# Fitting a nanobody to RelE

The bacterial addiction module toxin RelE presents a mixed chemical problem at this site: aromatic rings sit beside positively charged side chains on a largely helical surface. Rings offer a binder greasy faces to cover, whereas charges are costly to strip of water unless they find a partner.

Target sequence: MITYDLTTHADRQLRKLPIDLQRRIIKKIKFYIATDNPLYFADSIKGEAGKIYRFRIGNWRVICDWIDKNGGHIQILNIKPRPHAY

Starting nanobody: EVQLVESGGGQVETGGSLRLSCQASGSVSGIEYMAWFRQRPGKEREFVATINPESGRSTYGSSVKGRFTISRDNAKSTVYLQMNSLKPEDTAVYYCYAFSDSDESWGQGTQVTVSS

Folding the sequences together gives this model.
């Protein structure tokens, strides 16, 4: 079963958002996990220690590590607003 | 906003087949993924299948892989779930789901009942 958690930094970022947005972000992450193939919904990007992944949830981006043990684990590293696209 | 209408549910004997349909309307051009979920009696809603409408790529829950096939007719804004080799444990309400931008939409559900 795929699991997830947040780093202390990401948890702080999440808690600063309006409560409706917190719920929507977590709901989407849980949906991705429920599919048994959550990385299907992510972009891979290059990180310092290898690939990291980005989920797009509305105007927000959720940056994650994938830990390939015990069925898989998503660690949420950052929750950021989308870059400007003017 | 996206509205979803399911059809095709019903009763079938073990080993039988059914085909579910889900027609999307409204802001359909923003849909990123369409999916099927189901809720078995006394259980939480669980994932069945999803398809990327643009690429046609799909993935399945482990309990249905090899027996169920999701497909799409882009001209009709419709996805299908072909369910073969049905078992009593496939008895559930099947829900269509669409994810678009930052929003999600659910259909009303269609009952599938598989008798022994």
């Amino acid at each position: 079963m795929i699991t997830y958690d947040l780093t202390t930094h990401a948890d702080r970022q999440l808690r600063k958002l309006p409560i409706d947005l917190q719920r929507r972000i977590i709901k989407k992450i849980k949906f991705y996990i429920a599919t048994d193939n959550p990385l299907y919904f992510a972009d891979s990007i290059k990180g310092e220690a290898g690939k990291i992944y980005r989920f797009r949830i509305g105007n927000w981006r959720v940056i994650c590590d994938w830990i390939d043990k015990n069925g898989g684990h998503i660690q949420i590293l950052n929750i950021k607003p989308r870059p400007h696209a003017y | 906003e996206v509205q979803l209408v399911e059809s095709g549910g019903g009763q079938v004997e073990t080993g039988g087949s059914l085909r579910l349909s889900c027609q999307a309307s409204g802001s359909v051009s923003g849909i990123e993924y369409m999916a099927w979920f189901r809720q078995r009696p006394g259980k939480e809603r669980e994932f069945v299948a999803t398809i990327n409408p643009e690429s046609g790529r799909s993935t399945y829950g482990s309990s249905v892989k090899g027996r169920f096939t999701i497909s799409r007719d882009n001209a009709k804004s419709t996805v299908y779930l072909q369910m073969n080799s049905l078992k009593p444990e496939d008895t559930a309400v099947y829900y269509c789901y669409a994810f678009s931008d930052s929003d999600e939409s659910w259909g009303q559900g269609t009952q599938v009942t598989v008798s022994s």

Binding is predicted here, not assayed, and every structure and outcome was computed. Residues are numbered sequentially along each chain, not by an antibody scheme. Each round made an edit to the current lead, the best nanobody up to that point, and compared the two.

## Round 1: Y33W

With Y33W in CDR1, the nanobody was predicted to bind far better. The starting design had no reliable placement on RelE, but the edited one settled with W33 against the target's F31 and F41. Tryptophan's broad double ring probably covered enough of these phenylalanines to anchor the complex. This design became the current lead.

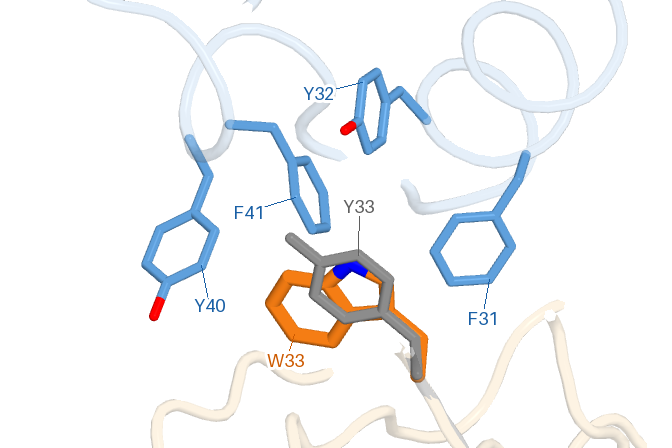
Y33W near target F31, Y32, Y40 and F41, with the old binder laid onto the new pose, the old side chain gray, the new one orange and target residues blue. Each close-up shows one of several predicted models, with close polar atoms joined by dashes; only those that persist from model to model count as bonds in the text.

## Round 2: T59R

The CDR2 edit T59R came out far behind in the prediction. Threonine had rested against the target's Y40, whereas with arginine the nanobody could no longer be placed with confidence. A long, charged side chain may have been hard to accommodate beside that ring. The current lead kept T59.

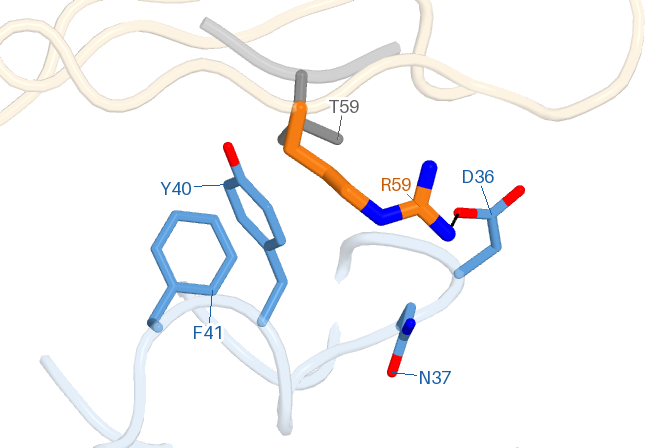
T59R with target D36, N37, Y40 and F41.

## Round 3: Y97K

Y97K, in CDR3, was expected to hurt and was set aside. The tyrosine had lain against the target's F31, and lysine found no lasting partner. The binder's F99 picked up F31, while its E104 gained packing and a salt bridge with target K27. These gains apparently could not replace the contact between the rings.

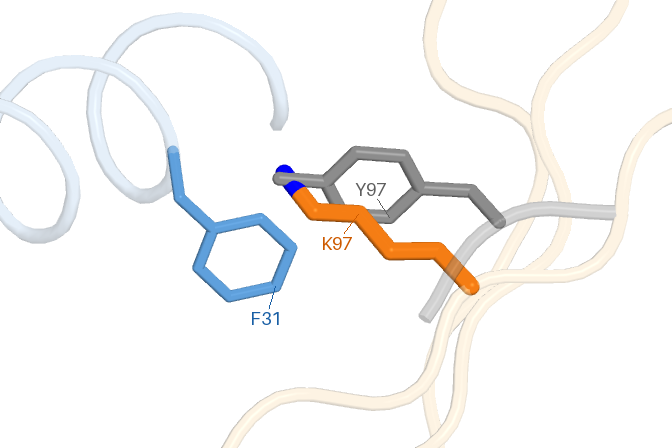
Y97K with target F31.

## Round 4: T59L

T59L, in CDR2, was predicted to strengthen binding. Where threonine had met only the target's Y40, leucine reached T35, N37 and F41 as well. The binder's E104 also came to rest against target K27. A longer, nonpolar side chain seemed to fill the space between the target's rings and their polar neighbors. The edit joined W33 in the current lead.

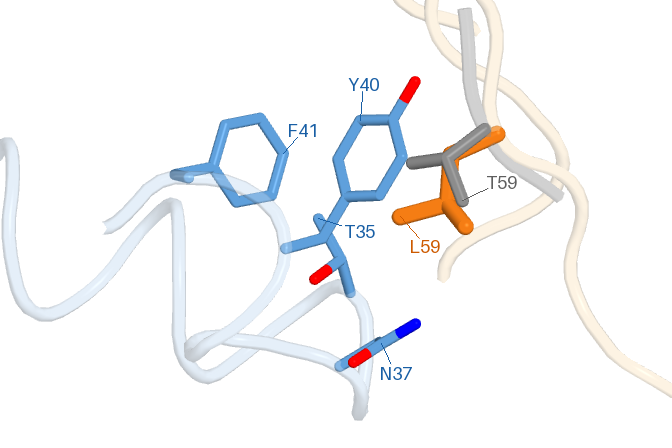
T59L with target T35, N37, Y40 and F41.

## Round 5: Y97N

Y97N in CDR3 made a poorer predicted binder. Asparagine only grazed the target's F31, which tyrosine had covered. The binder's A35 and F99 made contact with F31, but its E104 left target K27. Like lysine, the small polar amide seemed an inadequate substitute for a ring, and Y97 stayed.

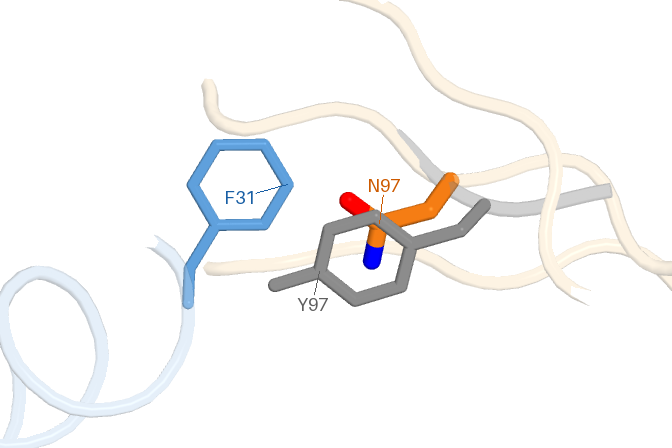
Y97N with target F31.

## Round 6: D103E

The nanobody carrying D103E in CDR3 was predicted to bind worse. Aspartate had formed a salt bridge with the target's K27, but glutamate held no stable contact, although the binder's T50 gained one with target F31. The charge was unchanged, so the extra methylene probably put the carboxylate out of position. D103 was retained.

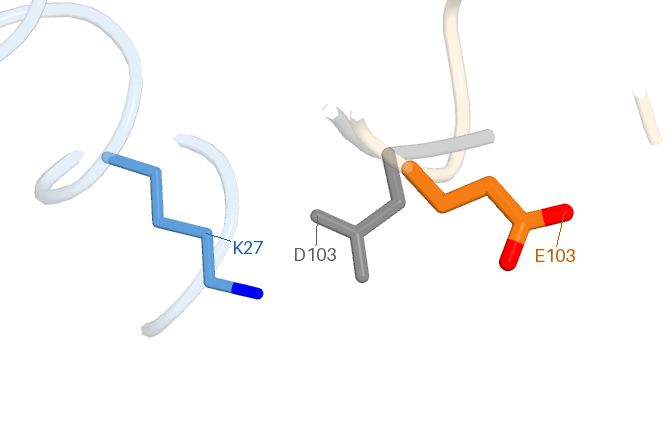
D103E with target K27.

## Round 7: S58T

S58T in CDR2 left predicted binding about the same. Serine and threonine both made a backbone hydrogen bond to the target's Y40. A main-chain interaction can be indifferent to an added side-chain methyl, which would explain the tie. The current lead kept serine.

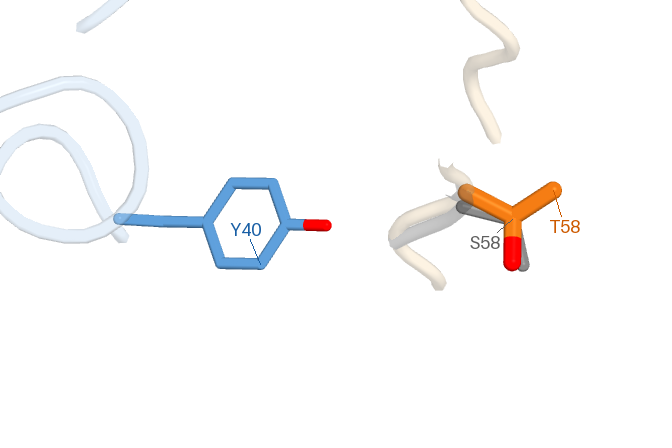
S58T with target Y40.

## Round 8: L59S

L59S in CDR2 was expected to hurt a great deal and was not kept. Serine still touched the target's Y40 but gave up leucine's contacts with T35, N37 and F41. The binder's T50 reached target F41, while its D103 lost the salt bridge to K27. Serine was presumably too small and polar to fill the space.

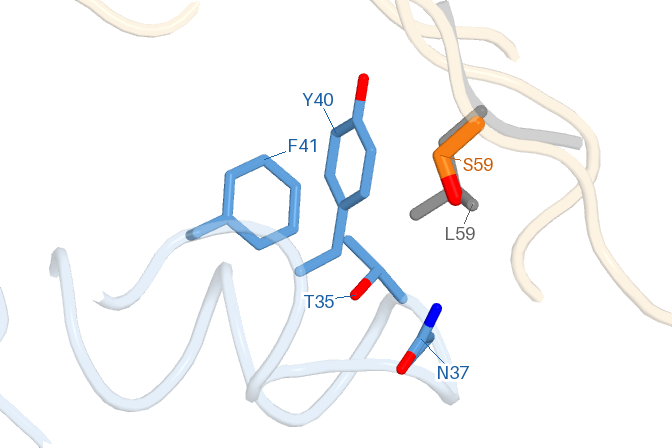
L59S with target T35, N37, Y40 and F41.

## Round 9: L59I

L59I, at the same CDR2 position, gave a much poorer predicted binder. Isoleucine kept the target's Y40 and F41 but missed T35 and N37, and the binder's S58 lost its backbone hydrogen bond to Y40. These isomers are similarly greasy, so shape was the likely cause: isoleucine branches next to the backbone, and leucine a carbon farther out. L59 remained.

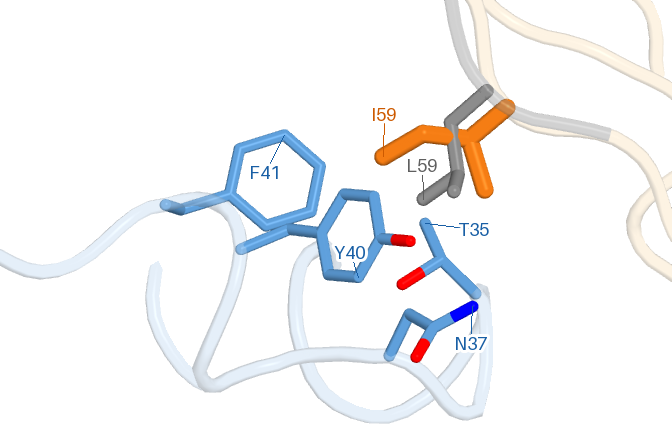
L59I with target T35, N37, Y40 and F41.

## Round 10: Y97K

Y97K in CDR3, now made alongside L59, was predicted to weaken binding sharply. Lysine again lost tyrosine's hold on the target's F31, and the binder's F99 again took up that ring. The salt bridge to target K27 passed from the binder's D103 to E104. This exchange may have added to the cost, but it did not clearly explain the larger drop. Tyrosine was kept.

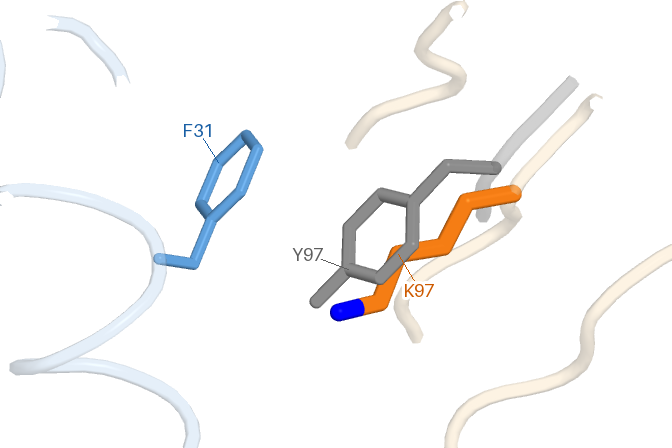
Y97K with target F31.

## Round 11: E104L

The CDR3 edit E104L came out behind in the prediction and was dropped. Leucine lay against the target's K27 as glutamate had, but the binder's F99 lost its packing on K27 and D103 its salt bridge. New contacts, from binder A35 to target F31 and a salt bridge from binder D101 to target K28, did not compensate. Negative charge near K27 may have mattered even without a direct bridge.

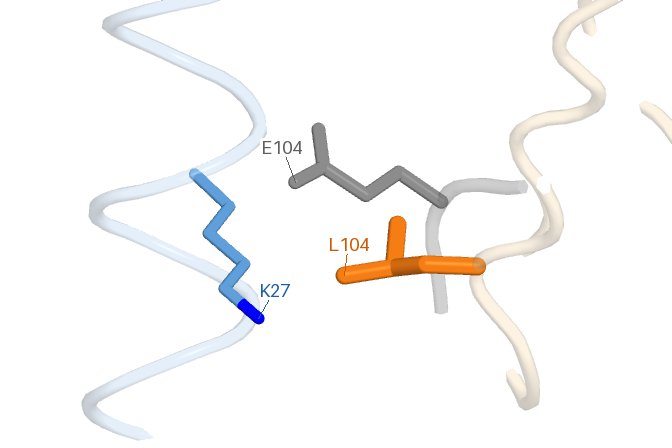
E104L with target K27.

## Round 12: R57Y

R57Y in CDR2 was predicted to bind far worse, so arginine stayed. It had both packed against the target's Y40 and hydrogen bonded to it, and tyrosine kept only the packing. The binder's S58 also lost its bond to Y40, and L59 slipped off target N37. Although binder W33 gained Y40 and T50 gained F31, the rigid ring seemed to unsettle the loop's fit.

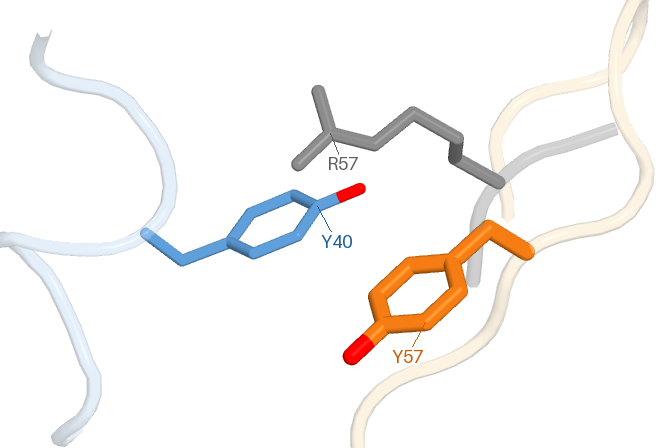
R57Y with target Y40.

## Round 13: W33Y

Restoring the original CDR1 residue with W33Y was predicted to weaken binding greatly. Tyrosine still met the target's F31 and F41, and the binder's E32 gained a salt bridge to target R24, but S58 lost its backbone hydrogen bond to Y40. The smaller ring probably covered the same partners less fully. The current lead kept W33.

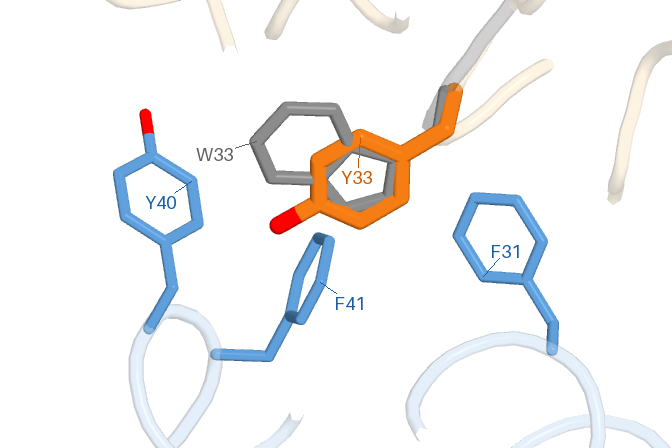
W33Y with target F31, Y40 and F41.

## Round 14: E104Q

E104Q in CDR3 was expected to hurt. Glutamate had packed against the target's K27, whereas glutamine scarcely brushed it. Because the amide is similar in size but neutral, this result, like that for leucine, suggested that charge helped hold the loop by the lysine. E104 was retained.

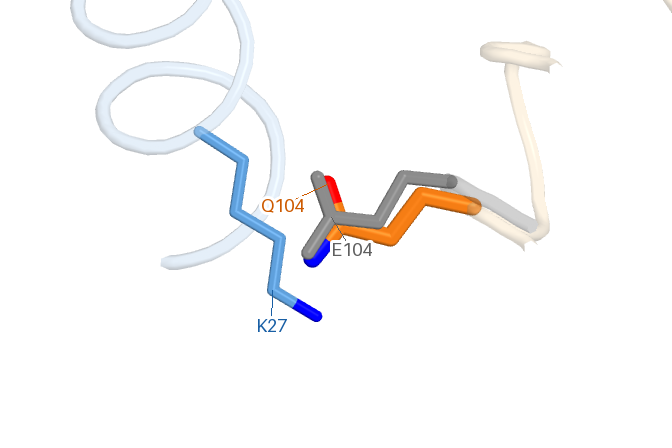
E104Q with target K27.

## Round 15: A35I

A35I in CDR1 fell far behind in the prediction. Alanine had made only glancing contact with the target's F31, and with isoleucine no dependable binding arrangement emerged. The larger side chain may have crowded F31 or the nanobody's own residues, since a light contact need not mean spare room. Alanine stayed.

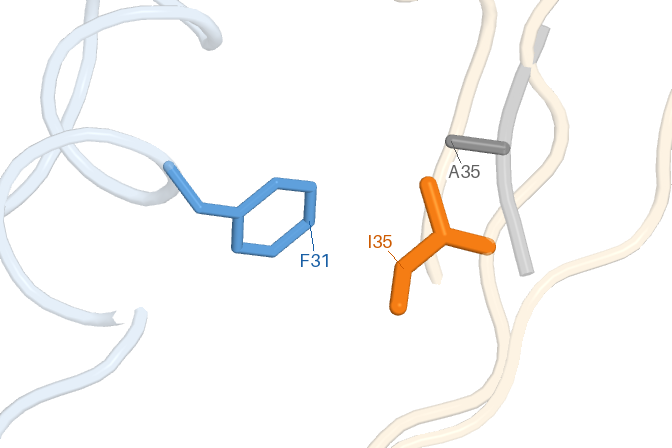
A35I with target F31.

## Round 16: F99I

F99I in CDR3 made a better predicted binder. Phenylalanine had lain against the target's K27 and K28, and isoleucine kept both while adding F31. The binder's T50 also met F31, and its D101 formed a salt bridge with K28. The more compact side chain may have let the loop sit closer to the helix. This design became the current lead.

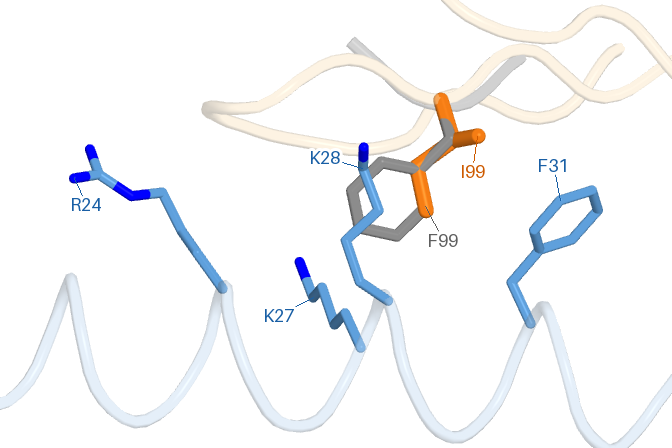
F99I with target R24, K27, K28 and F31.

## The resulting nanobody

The best design overall carried Y33W, T59L and F99I. It was predicted to bind far better than the starting nanobody, and its interface was modelled with confidence.

Final sequence: EVQLVESGGGQVETGGSLRLSCQASGSVSGIEWMAWFRQRPGKEREFVATINPESGRSLYGSSVKGRFTISRDNAKSTVYLQMNSLKPEDTAVYYCYAISDSDESWGQGTQVTVSS

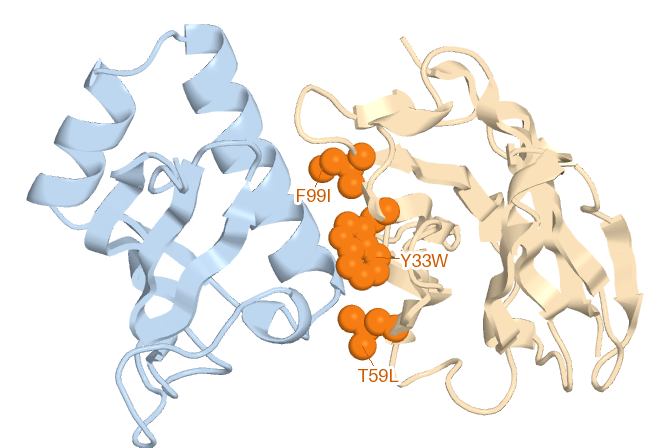
The whole final complex, with RelE pale blue, the nanobody pale orange and side chains that differ from the start as orange spheres.

## What RelE wants from a binder

The predictions favored a close nonpolar fit around the target's F31 and F41. On the binder, this meant tryptophan at position 33, tyrosine at 97 and isoleucine at 99, with alanine leaving room at 35. Binder T50 also touched F31, while framework residues F37 and F47 covered target F31, A34 and T35, although these three binder positions were never edited.

Around the target's Y40, the predictions favored leucine at binder position 59 and the hydrogen-bonding arginine at 57. Position 58 bonded through its backbone and accepted serine or threonine.

The target's basic edge was met by acidic binder residues. E32 and D101 paired with K28, and D101 also made a backbone hydrogen bond to R24. At K27, the predictions preferred aspartate at 103 and glutamate at 104.

The changes to avoid, as predicted, were a smaller ring at binder position 33, bulk at 35, tyrosine at 57, arginine, serine or isoleucine at 59, lysine or asparagine at 97, a longer acid at 103 and a neutral residue at 104. Matching the class of side chain was often not enough, because this surface also appeared to select for length and branching.